# Tuning a minibinder against Nonomuraea profilin

The target is profilin from Nonomuraea.

Target sequence: MDVLQHCVDYDVIGSGKFSSAAVIGLDGELLAASEGYAPSPQERHAIVDGFEDLSRVEAAGLKLCGQKFFFISFTGRSLYLKRGPDGAIVVKIKRSIIVAQYVAPIQAPEAGPILESIADELISAGY

Starting binder sequence: SFEELQSATMNYLLDEQKEVQKKYNAVSKELQAAKKAEDKDEEKIKALQKELQKYEKEVKAIRKARFKLLKADLEYQEKNQ

Predicted complex (target, then binder):
């Protein structure tokens, strides 16, 4: 059963609010990804490390598929980042990290609650 | 078999979610157009917002059903593996 791939394709991408999404393991493994979206091993490890040491993300942001996103805020489990008019949200849950990108005119107040709700459901299912 | 029933139910729920999300997106577009109109129809805007809330609730309910099914499937496989 490909739980995480269904979540990426039907819940995140299927919402119509995100252009790209992936789920990575806490060890940096790529567990699921939308078509054509594959953050590099280095990018995935920087995400994992960012939850252990937020200061690097605050100072330098994150690179996702070669594109640099700048830090905006952190909620204790979720990183909100921007690259011009486009954005990314990175949510750490129990056993994995969800990465999702959105493009203008979608903005964080619309995109964020959707991804946070998906994260809550995954946690309830033991992910 | 249990596995065949679980797979068919999952596919049904995924298809249902996709259809509800299409309806949500159509209403969302209509709402944005109504909000941009020079002569706003406040009753139409309220009705569209209520319709969006309905579809949002339906998507959440379907998602919850999908995750319950996945949890039951995992428990079955652990018991029979």

Every structure and every effect on binding described here is a computer prediction, not a measurement.

## 1. R66->Y and L70->V

This variant, with both replacements in the binder's second helix, is predicted to bind much worse than the starting design. Originally, R66 forms a salt bridge with target D11 and L70 rests against target V3. Tyrosine removes the positive charge and valine shortens the hydrophobic reach. Either could matter, but the variant has no reliable bound structure to inspect.

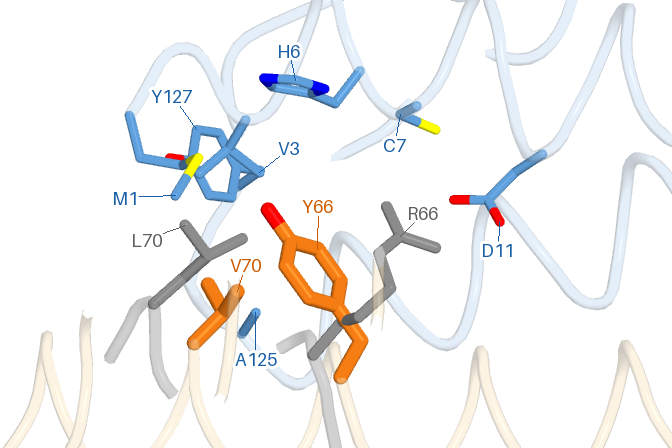
R66->Y and L70->V near target V3 and D11, with old side chains in gray, new ones in orange and target residues in blue. These views use one predicted model apiece and draw its polar contacts as dashes; the text counts only contacts that most of the models share.

## 2. L14->N and K60->E

Predicted binding is worse with this pair. L14, in the first helix, lies against the rings of target H6 and Y10, while K60 in the second makes no lasting contact. Small, polar asparagine probably covers those rings poorly, though the charge reversal may contribute and the variant's placement is uncertain.

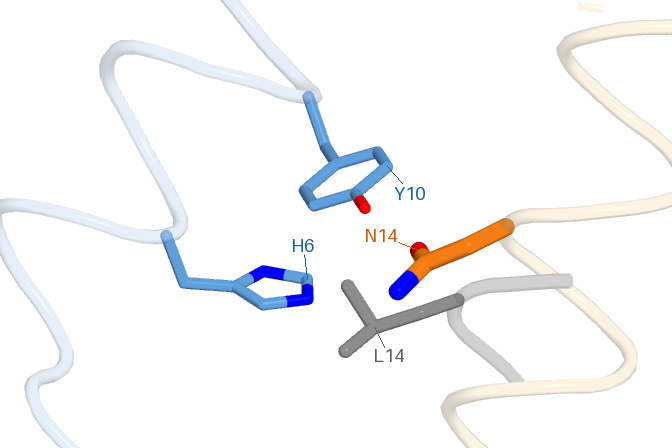
L14->N beside target H6 and Y10.

## 3. R63->N and K64->E

Together, these second-helix replacements are predicted to bind much worse. R63 lies against target D11 and E121, pairing its charge with D11, and K64 just grazes E121. The variant cannot be placed reliably. Trading two positive side chains for a neutral and a negative one plausibly suits this acidic patch badly.

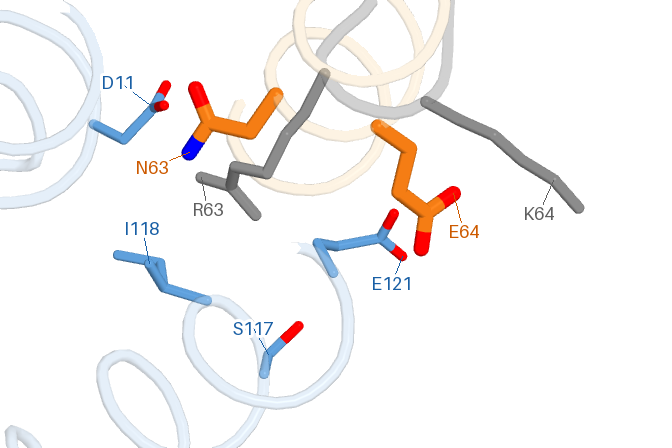
R63->N and K64->E near target D11 and E121.

## 4. R63->I and F67->Y

The model predicts much better binding, and this variant becomes the current lead. I63 gives up arginine's salt bridge and only brushes target D11 and E121. One turn along the helix, Y67 keeps phenylalanine's packing on target E121 and L122 while its hydroxyl adds a hydrogen bond to D11. Binder K64 also gains a salt bridge with E121.

Tyrosine seems well suited to a spot that offers both a packing surface and a carboxylate. Still, the replacements arrive together, so neither can claim the gain alone.

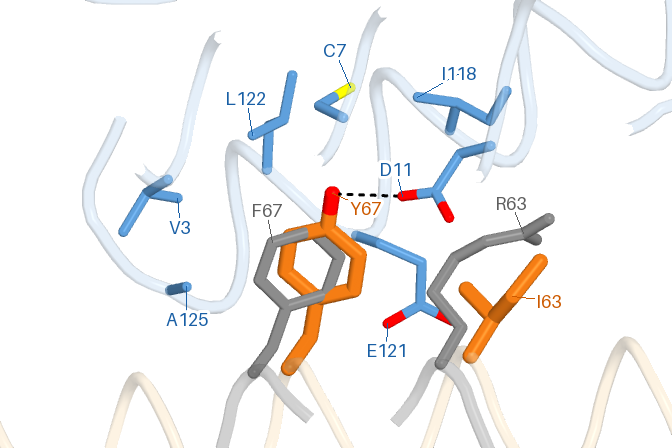
R63->I and F67->Y among target D11, E121 and L122.

## 5. S7->D and Q17->M

Compared with the current lead, this first-helix variant is predicted to bind much worse and has no dependable docking position. S7 has only a glancing contact with target M1, but Q17 hydrogen-bonds to target D11 and the backbone of Y10. Methionine cannot reproduce those bonds, making it the likelier culprit, although the added aspartate is not ruled out.

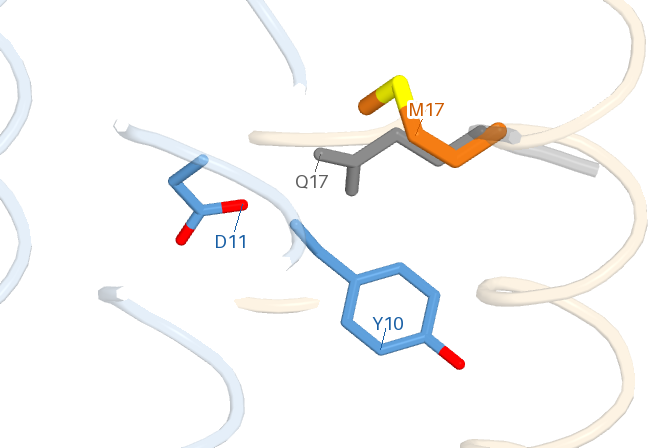
Q17->M beside target Y10 and D11, with the variant overlaid on the earlier design's pose.

## 6. Q17->K and K64->L

Much worse binding is predicted here too. Lysine might look like a good partner for target D11, but it may not match the geometry with which binder Q17 reaches both D11 and the Y10 backbone. Leucine also removes K64's salt bridge to target E121. With no trustworthy complex, these effects cannot be separated.

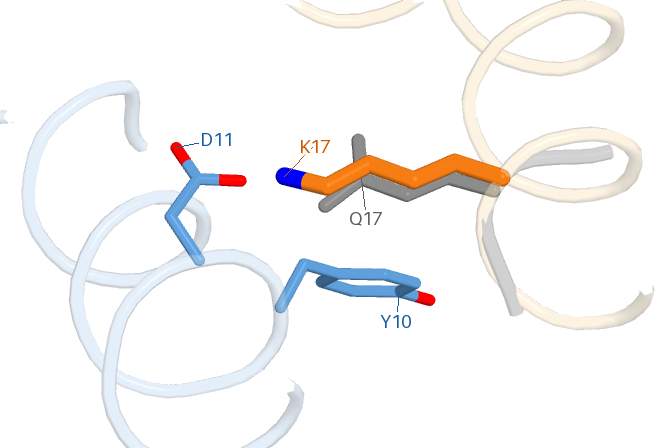
Q17->K near target Y10 and D11, superimposed on the earlier design's pose.

## 7. Y24->L and R66->L

The two leucines give a variant predicted to bind much worse, with no clear seat on the target. Y24, in the first helix, hardly reaches target K17, whereas R66 holds a salt bridge to target D11. Both variants that remove R66 fare badly, which suggests its charge matters, though each carries another replacement.

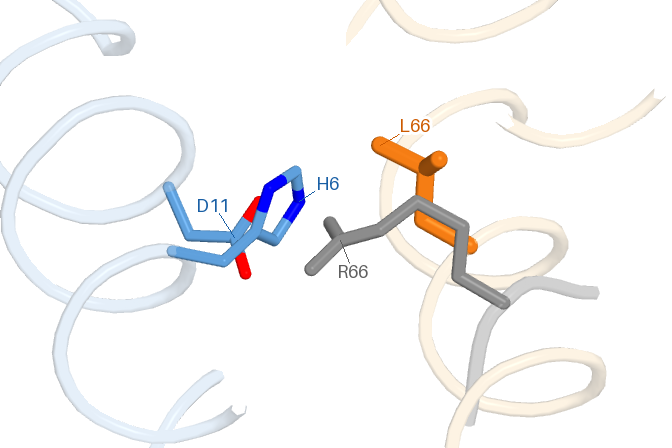
R66->L near target H6 and D11.

## 8. I63->T and K64->D

This combination is predicted to bind much worse. Threonine makes the light contact at binder position 63 smaller and more polar. Aspartate puts a negative charge where K64 pairs with target E121, so repulsion is a reasonable guess, but the modelled arrangement is too uncertain to show it.

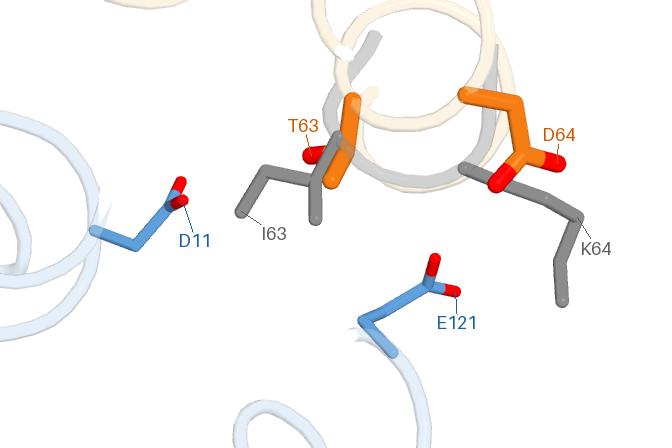
I63->T and K64->D facing target D11 and E121.

## 9. Y24->H and I63->M

The variant is predicted to bind about as well as the current lead, which stays. H24 loses tyrosine's faint contact with target K17, while M63 settles against target D11 more fully than isoleucine does. Binder K18 picks up target Y10, and binder Q21 shifts its hydrogen bond from the backbone of target S15 to that of Y10. A flexible nonpolar residue appears tolerable at 63.

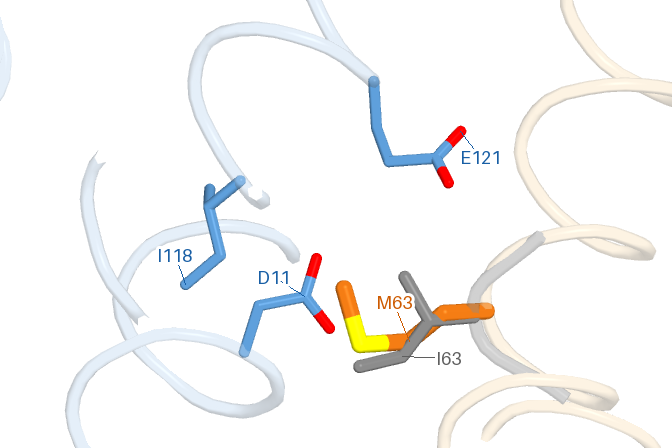
I63->M near target D11, I118 and E121.

## 10. I63->T

On its own, this replacement is predicted to bind much worse, and no convincing complex emerges. It could therefore account for the result in variant 8 without help from aspartate. I63 only skims target D11 and E121, so its contacts do not explain such a large loss. Perhaps the position needs some hydrocarbon bulk, which isoleucine, methionine and arginine's stem supply better than threonine or asparagine.

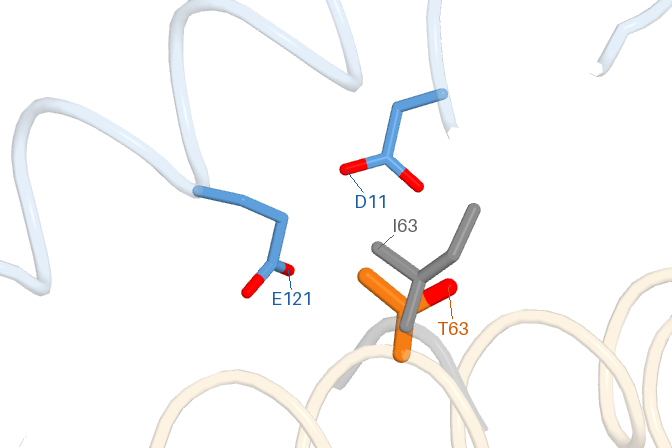
I63->T beside target D11 and E121.

## 11. K71->R and L74->F

Predicted binding is essentially unchanged, so neither replacement is kept. Late in the second helix, R71 lies on target A125 just as lysine does, fitting their similarly long side chains. F74 loses leucine's marginal contacts with target A125 and Y127, so the larger ring apparently finds nothing useful to cover.

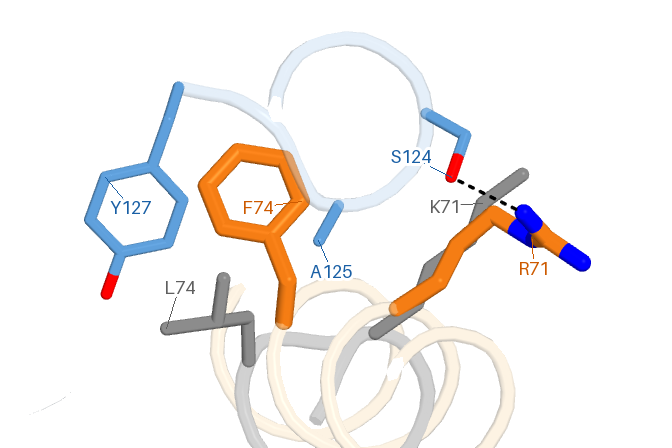
K71->R and L74->F near target S124, A125 and Y127.

## 12. K64->E

This single charge reversal is predicted to bind much worse, leaving the binder without a well-defined position. K64 forms a salt bridge with target E121 in the current lead, and glutamate would probably turn that attraction into repulsion. The reading also fits the acidic replacements in variants 3 and 8.

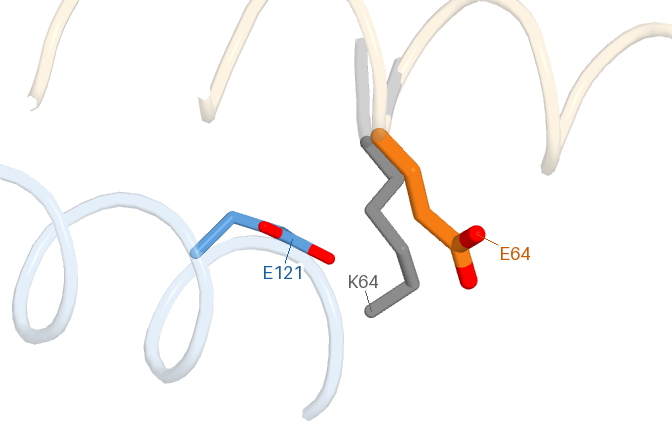
K64->E opposite target E121, with the variant laid over the earlier design's pose.

## 13. Q21->N

The variant is predicted to bind better and takes over as the current lead. In the first helix, Q21 lies against target G14 and S15 and hydrogen-bonds to the S15 backbone. N21 stays on G14 but bonds to the backbone of target Y10 instead. Further along, binder Y24 now packs against target K17, and binder N25 bonds to the G14 backbone.

Asparagine keeps the amide while dropping one carbon. The shorter side chain may let the helix sit more snugly over the backbone that glycine leaves exposed.

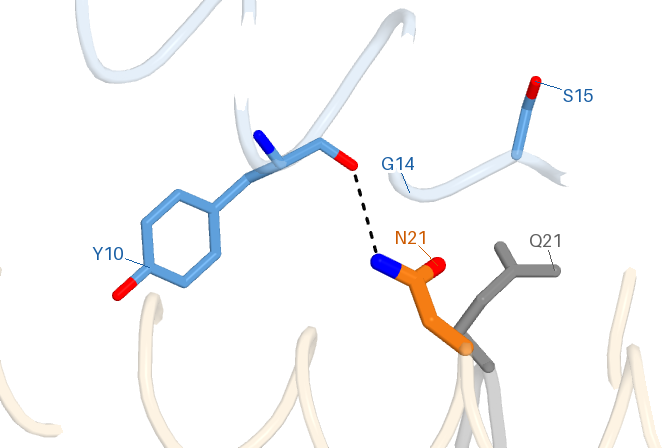
Q21->N next to target Y10, G14 and S15.

## 14. V59->I and L74->N

Better binding is predicted for this second-helix pair, and both replacements carry forward in the current lead. Position 59 has no consistent target contact with either side chain. N74 turns leucine's slight touch on target A125 into a hydrogen bond with its backbone, and binder K18 and K71 gain packing on target Y10 and A125, respectively.

An amide suits the exposed backbone at the end of a target helix, so N74 is the more obvious explanation. An indirect contribution from I59 remains possible.

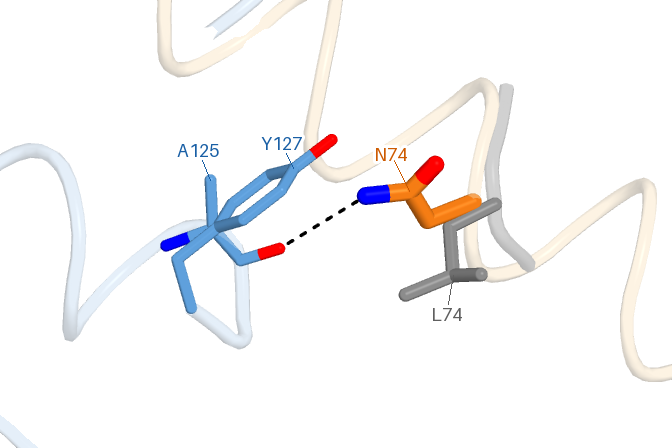
L74->N beside target A125 and Y127.

## 15. Y24->R

Arginine here is predicted to bind worse. In the current lead, Y24 both packs against target K17 and hydrogen-bonds to it, whereas R24 brings a positive charge close to that lysine. Binder N21 switches its backbone partner from target Y10 to G14, and binder K18 and N25 lose their contacts. Repulsion may be unsettling this stretch of the first helix.

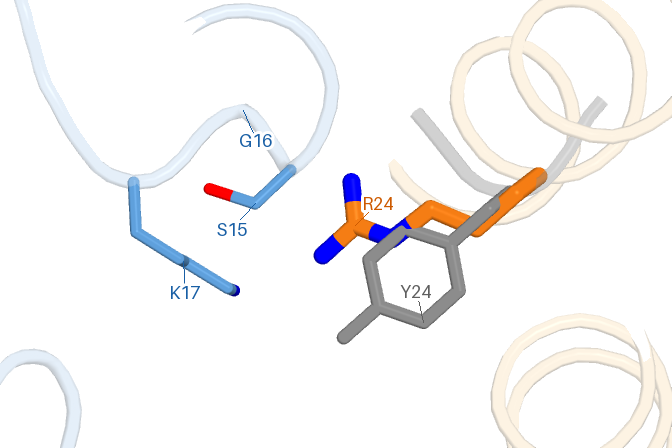
Y24->R near target S15, G16 and K17.

## 16. K18->G and I63->R

This variant is predicted to bind much worse. G18 loses lysine's packing on target Y10. R63 regains its salt bridge with target D11, contacts E121 and hydrogen-bonds to S117, but the binder shifts on the target. Despite some new contacts elsewhere, binder L14 leaves target H6, and binder N21 leaves target Y10 and G14.

Glycine may loosen the first helix, or arginine may compete with Y67 for room around D11. Either way, an added salt bridge does not guarantee a better design.

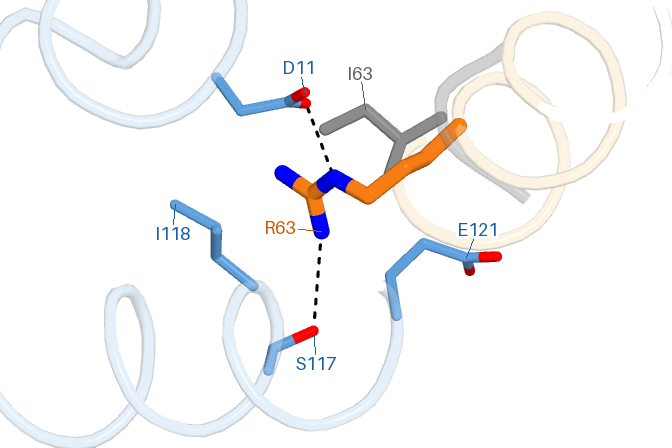
I63->R among target D11, S117 and E121.

## 17. Y24->Q

The prediction is for worse binding. Q24 loses both the packing and the hydrogen bond that tyrosine makes with target K17, and merely grazes target S15. Because glutamine is neutral, repulsion cannot be the whole story at this position. In this lead, tyrosine's ring and hydroxyl seem to be useful in their own right.

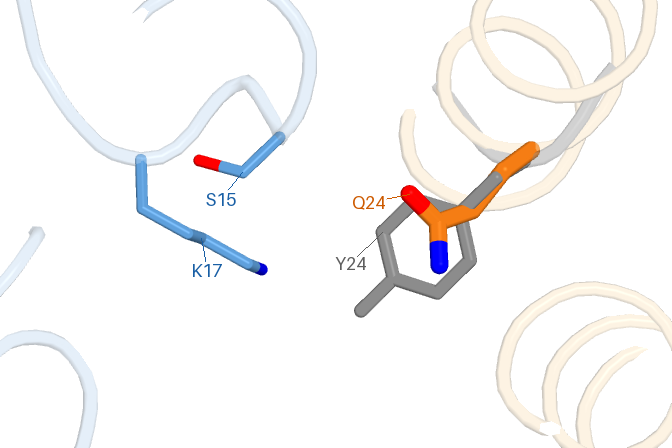
Y24->Q near target S15 and K17.

## What this target wants from a binder

The best design is variant 14, which carries Q21->N, V59->I, R63->I, F67->Y and L74->N and is predicted to bind much better than the start.

Final binder sequence: SFEELQSATMNYLLDEQKEVNKKYNAVSKELQAAKKAEDKDEEKIKALQKELQKYEKEIKAIIKARYKLLKADNEYQEKNQ

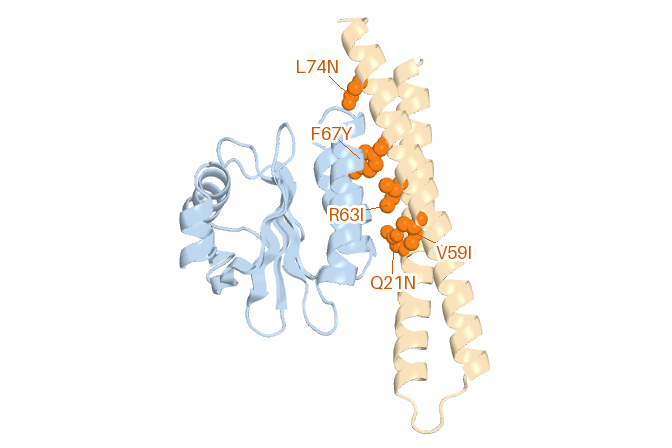
The final complex, with the target in pale blue, the binder in pale orange and side chains that differ from the start as orange spheres.

The predictions favor surrounding target D11 with complementary binder side chains: an amide at Q17, a positive charge at R66, a hydroxyl at Y67 and nonpolar bulk at I63. Y67 also covers target E121 and L122.

Along the binder's first helix, they favor hydrophobic L14 on target H6 and Y10, a long side chain such as K18 on Y10, and tyrosine at 24 against target K17. On the second, L70 covers target V3 and lysine or arginine at 71 covers A125. Short amides at binder positions 21, 25 and 74 reach the target backbone at Y10, G14 and A125. Several of these preferences rest on paired replacements or modelled contacts alone.

The clearest things to avoid in the binder are threonine at 63, arginine or glutamine at 24, and an acidic residue at 64, even though K64's salt bridge is not among the final design's listed contacts. Replacing Q17 or R66 also looks risky, as does the combination of glycine at 18 and arginine at 63.